# Nanobody substitutions against a DUF3806 domain-containing protein

The target is a DUF3806 domain-containing protein from Intrasporangium chromatireducens.

Target sequence: MAVFGPSGFDEPQNLAELLHRHERLASWLAADGRALRHDRAGVAEVDSLLDGWRDDREIGPMVGNEVGPYLGCVVVDAVPEAHWSVRPNGQPVVSVAGQELNVIEIVARRLDTGHPRLPDVLDGATERR

Starting nanobody (numbered sequentially): QVQLQESGGGLVQPGGSLRLSCAASGDTSGIGVVGWYRQAPGHQRELVAVKIGRRTPAYTESVKGRFTISRDNARKMVYLQMNSLKPEDTAVYYCNAQSSSWRGSYFYRDDYWGQGTQVTVSS

Every structure and binding outcome here is a computational prediction, not a measurement.

## Val33Trp

Val33, in the binder's CDR1, rests against target Trp28 and Met62. Replacing it with tryptophan is predicted to impair binding severely, and no reliable pose emerges. The indole is probably too large for the space valine fills. The starting design remains the template, the design to beat.

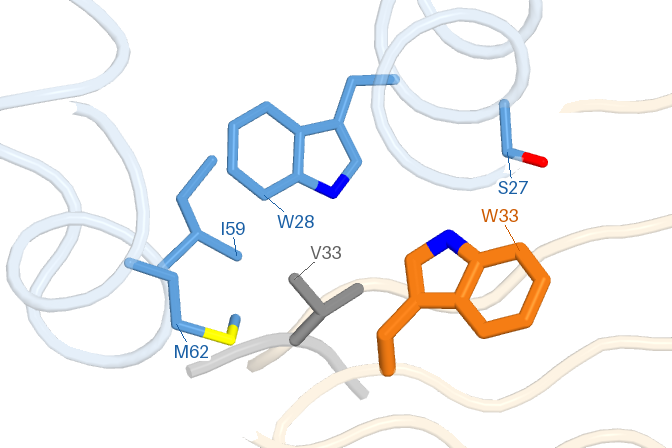
Val33Trp with target Trp28 and Met62, showing the old side chain in gray, the new one in orange and target residues in blue. Dashes in these pictures mark polar contacts in a single prediction; the description keeps to bonds found in a majority of the models.

## Ser100Glu

CDR3 Ser100 only grazes target Arg24, Met62, Asn65 and Glu66. With glutamate here, the modelled interaction gets much weaker and the binder's placement becomes uncertain. The site may be short of room, and the added charge could also repel target Glu66.

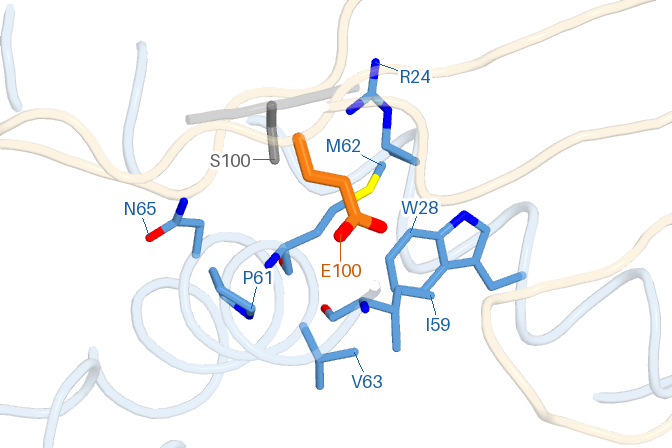
Ser100Glu overlaid on the template's pose, with target Arg24, Met62 and Asn65.

## Ala58Tyr, Ser101Glu and Arg109Lys

CDR2 Ala58 touches target Ala31, while CDR3 Ser101 has no consistent partner. CDR3 Arg109 lies against target Arg24, hydrogen-bonds to the Arg21 backbone and forms a salt bridge with Glu66.

The variant underperforms badly in silico, with no dependable pose. Lysine may be unable to reproduce arginine's spread of contacts, but three simultaneous substitutions leave the cause open.

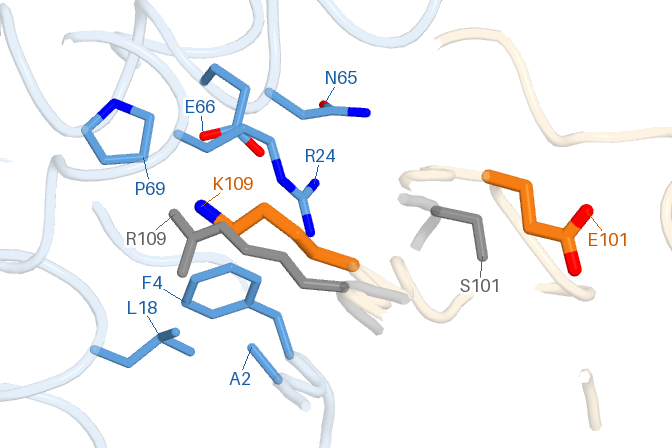
Arg109Lys and Ser101Glu with target Arg24, Asn65 and Glu66.

## Arg55Trp

CDR2 Arg55 pairs with target Asp32 and leans on Gly52 and Trp53. Tryptophan is predicted to impair binding greatly, leaving no convincing complex. A rigid, neutral ring is probably a poor stand-in for a flexible side chain with several hydrogen-bond donors.

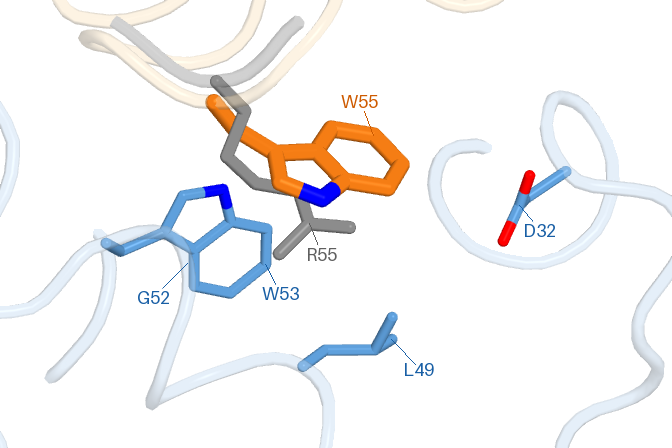
Arg55Trp with target Asp32, Leu49, Gly52 and Trp53.

## Ser99Tyr and Phe107Asn

In CDR3, Ser99 hydrogen-bonds through its backbone to target Arg24, and Phe107 sits against target Phe4, Leu18 and Asn65. The modelled interaction gets far weaker, and the binder finds no clear position. Asparagine may sacrifice hydrophobic packing, tyrosine may crowd the loop, or both.

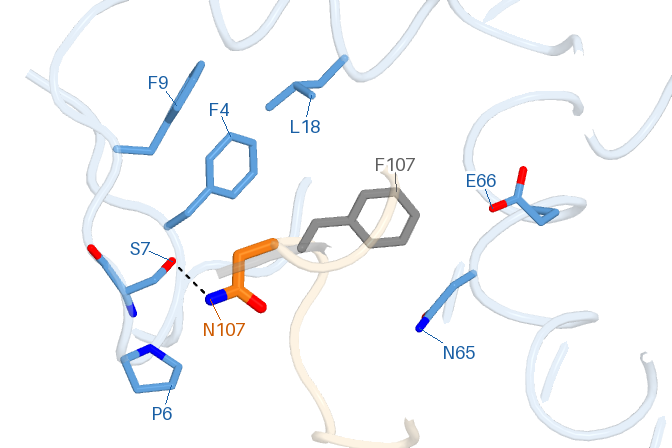
Phe107Asn with target Phe4, Leu18 and Asn65.

## Tyr106His

CDR3 Tyr106 just brushes target Phe4. The histidine variant outperforms the template in silico and takes its place. His106 makes no consistent target contact here, so the contacts do not explain the gain.

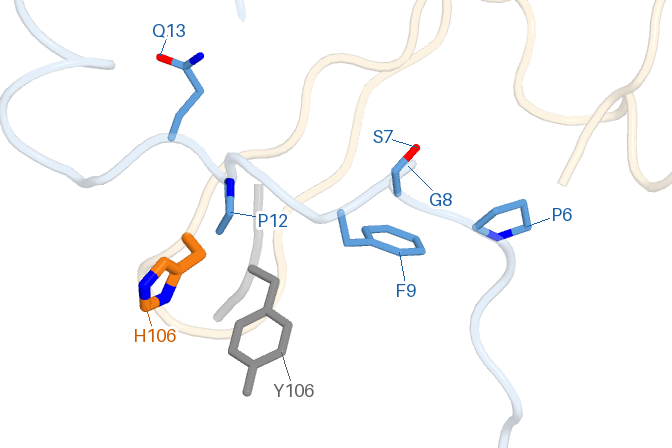
Tyr106His with target Pro6, Ser7 and Phe9.

## Ile52Phe, Gly104Ser and Tyr108Phe

CDR2 Ile52 nestles against target Trp28, Trp53 and Ile59, and its backbone hydrogen-bonds to Trp53. CDR3 Gly104 and Tyr108 have no steady partners in this template.

Together, the substitutions are predicted to impair binding severely, and no pose can be trusted. Phenylalanine could overfill the hydrophobic patch, although losing glycine's flexibility might matter too.

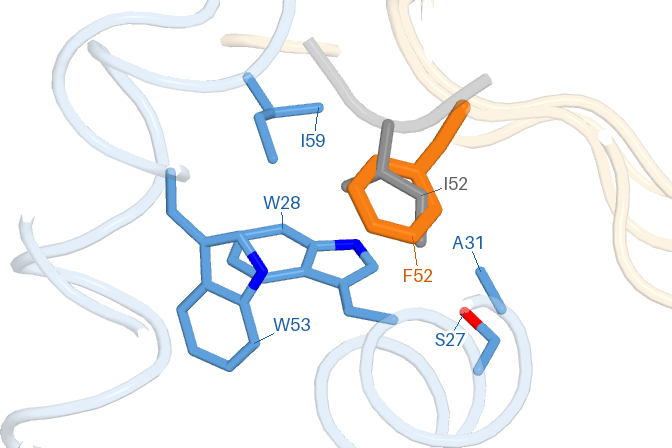
Ile52Phe with target Trp28, Trp53 and Ile59.

## Ser100Val

Binder Ser100 still lies just within reach of target Arg24, Met62, Asn65 and Glu66. Valine underperforms by a wide margin in silico, giving no reliable pose. Since it is neutral, charge alone cannot explain both this result and glutamate's. A need for a small polar residue would fit both.

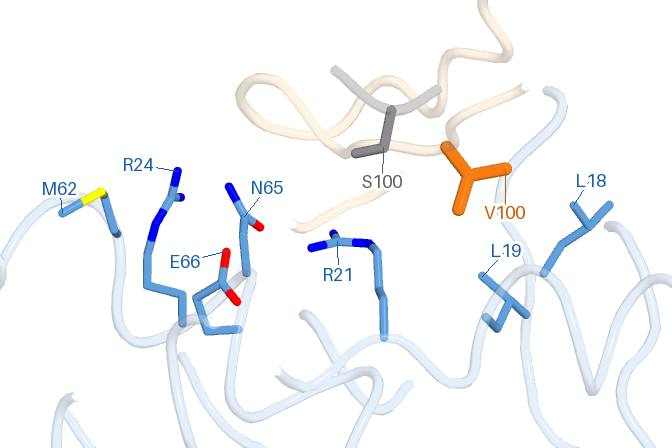
Ser100Val with target Arg24, Met62, Asn65 and Glu66.

## Ser100Gln and Arg109Pro

Alongside the lightly engaged Ser100, this variant changes binder Arg109, which bridges to target Glu66 and lies against Arg24, close to the like charges of Arg21 and Arg24. The modelled interaction gets weaker, so the template stays.

The pose shifts. Gln100 hydrogen-bonds to the target's Glu58 backbone and contacts Pro61 and Met62, while Pro109 only skims the surface. Binder Arg45, Leu47 and Val50 pick up target Glu23, Ser27 and Ala31, respectively. However, binder Val33 leaves target Trp28, and binder Ile52 leaves target Trp53. The new contacts apparently cannot repay the lost tryptophan packing and Glu66 salt bridge.

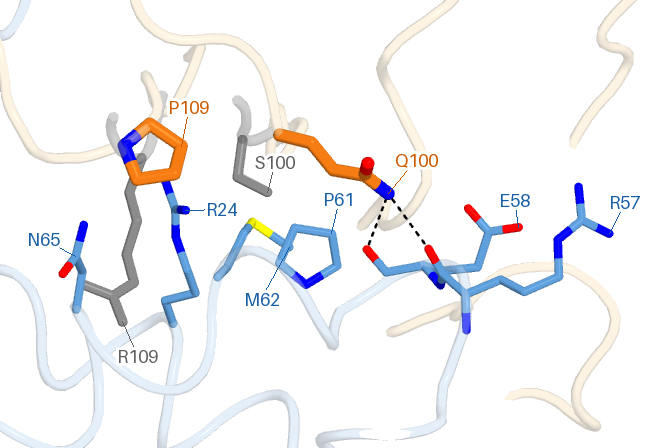
Arg109Pro and Ser100Gln, with the old binder overlaid on the new pose, near target Arg24, Glu58, Pro61 and Met62.

## Ala58Leu, Ser105Asp and Asp111Gln

Binder Ala58 contacts target Ala31. In CDR3, Ser105 grazes target Gly90, and Asp111 forms a salt bridge with target Arg24. This combination is predicted to impair binding heavily, with no credible pose. Neutralizing Asp111 is a plausible cause, though it is not tested alone.

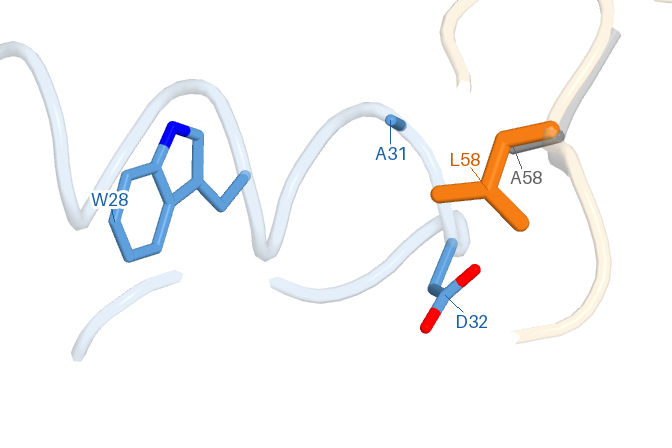
Ala58Leu overlaid on the template's pose, with target Trp28, Ala31 and Asp32.

## Gln98Ile and Ser99Val

CDR3 Gln98 hydrogen-bonds to target Arg24 and Trp28, and Ser99 adds its backbone bond to Arg24. With both replaced, the modelled interaction gets much weaker and the binding mode is unresolved. Isoleucine cannot make glutamine's side-chain hydrogen bonds, and two adjacent β-branched residues may also reshape the loop.

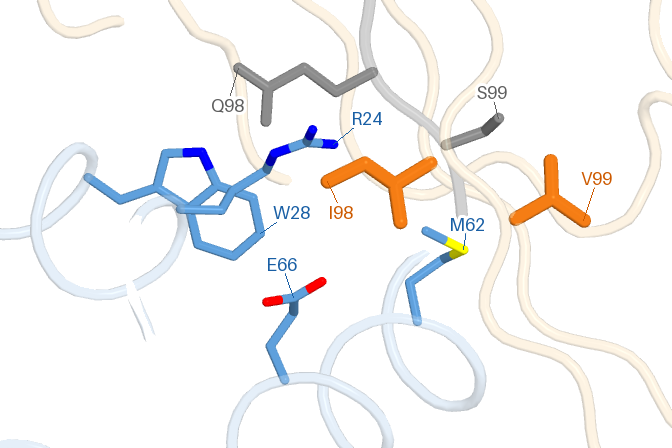
Gln98Ile and Ser99Val with target Arg24, Trp28, Met62 and Glu66.

## Val50Leu and Ala58Gly

Both CDR2 residues face target Ala31, which Val50 scarcely reaches and Ala58 presses against. The pair is predicted to improve binding, and both substitutions enter the template.

Leu50 now packs against target Trp28 and Ala31, while Gly58 keeps only a slight contact. Binder Leu47 also meets Ala31, and binder Tyr59 forms a backbone-to-backbone hydrogen bond with it, though binder Arg54 loses its bond to the target's Asp55 backbone. Leucine's reach and glycine's small size may together seat the binder closer to this helix, but their contributions cannot be separated.

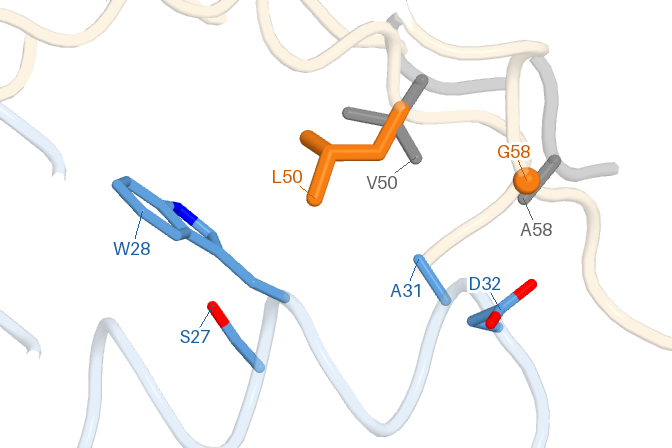
Val50Leu and Ala58Gly with target Trp28, Ala31 and Asp32.

## His106Ala

Binder His106 has no regular target partner in the template. Alanine performs about equally in silico, so histidine stays. Ala106 makes only glancing contact with target Asn14. The tie suggests that the earlier gain owes more to removing tyrosine than to anything specific about histidine.

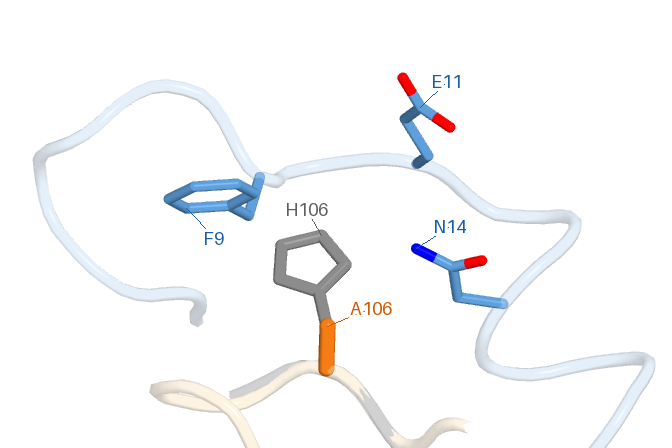
His106Ala with target Phe9, Glu11 and Asn14.

## Pro57Thr, Gly58Tyr and Asp110Glu

In CDR2, Pro57 has no steady contact and Gly58 skims target Ala31. CDR3 Asp110 hydrogen-bonds through its backbone to target Arg24. The modelled interaction gets stronger, and all three substitutions are carried forward.

Tyr58 lies across target Ala31 and Asp32, Thr57 remains unengaged, and Glu110 keeps the backbone bond. The pose shifts, and binder Arg55 trades its Asp32 salt bridge and Leu49 backbone bond for hydrogen bonds to the backbones of target Gly52 and Arg54. Binder Arg54 gains packing with target Glu58, while binder Ile52 loses its hydrogen bond to target Trp53.

The ring's broader coverage may help, perhaps accommodated by removing the neighboring proline. Tyr58 also appeared in a variant that fared badly, so the accompanying residues seem to matter.

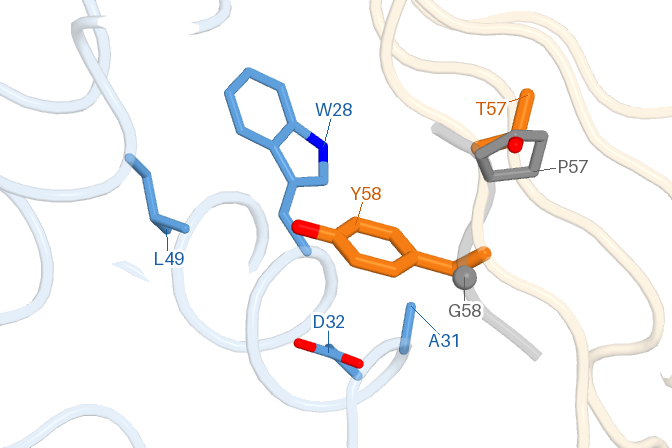
Gly58Tyr and Pro57Thr with target Trp28, Ala31 and Asp32.

## Tyr58Asp and Ser99Tyr

Binder Tyr58 covers target Ala31 and Asp32, and binder Ser99 retains its backbone bond to target Arg24. This variant greatly underperforms the template in silico and has no reliable pose. Aspartate would remove the ring and put a negative charge beside target Asp32. Ser99Tyr is also suspect, having now appeared in two heavy losses.

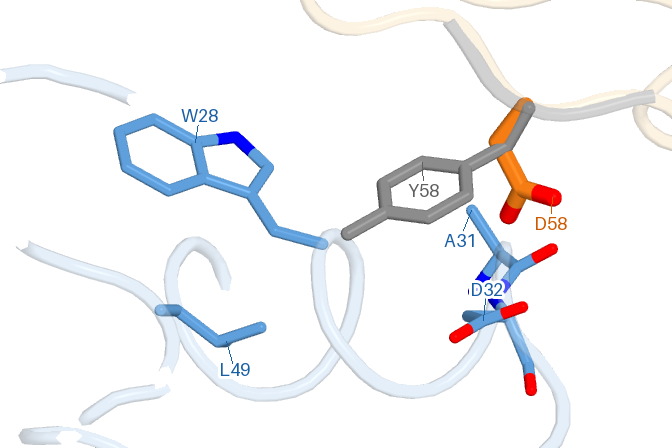
Tyr58Asp overlaid on the template's pose, with target Ala31 and Asp32.

## The resulting design

The best design carries Val50Leu, Pro57Thr, Ala58Tyr, Tyr106His and Asp110Glu. It far outperforms the starting nanobody in silico, and its interface is predicted with confidence.

Final sequence: QVQLQESGGGLVQPGGSLRLSCAASGDTSGIGVVGWYRQAPGHQRELVALKIGRRTTYYTESVKGRFTISRDNARKMVYLQMNSLKPEDTAVYYCNAQSSSWRGSHFYREDYWGQGTQVTVSS

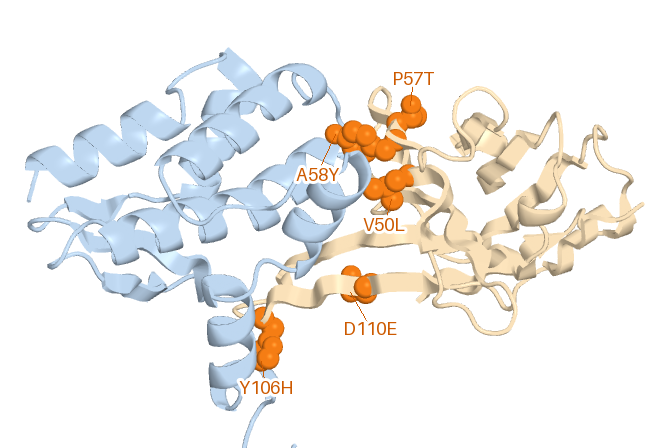
The whole final complex, with the target in pale blue, the binder in pale orange and side chains that differ from the start as orange spheres.

## What this target wants from a binder

The predictions favor aliphatic side chains around target Trp28: binder Val33, Leu50 and Ile52, with the last also reaching Trp53 and Ile59. Binder Leu47, Leu50 and Tyr58 cover target Ala31. On the CDR3 side, Trp102 and Phe107 supply aromatic packing against target Leu18 and also contact Asn65.

Target Arg24 is the polar hub, met by the binder's Gln98 amide, Asp111 carboxylate, and Ser99 and Glu110 backbones. The models also favor keeping binder Arg109 for its salt bridge to target Glu66, and binder Arg55 for hydrogen bonds to the target backbone. Binder Arg54, Arg71 and Asn73 engage the acidic loop containing target Asp55, Asp56 and Glu58, though none was varied.

Small serines appear safest at binder positions 99 and 100, and position 106 accepts histidine or alanine. The predictions argue most directly against tryptophan at 33 or 55 and glutamate or valine at 100. From combined substitutions only, they also caution against an aromatic at 52, an acid at 58, and replacing Gln98, Phe107, Arg109 or Asp111.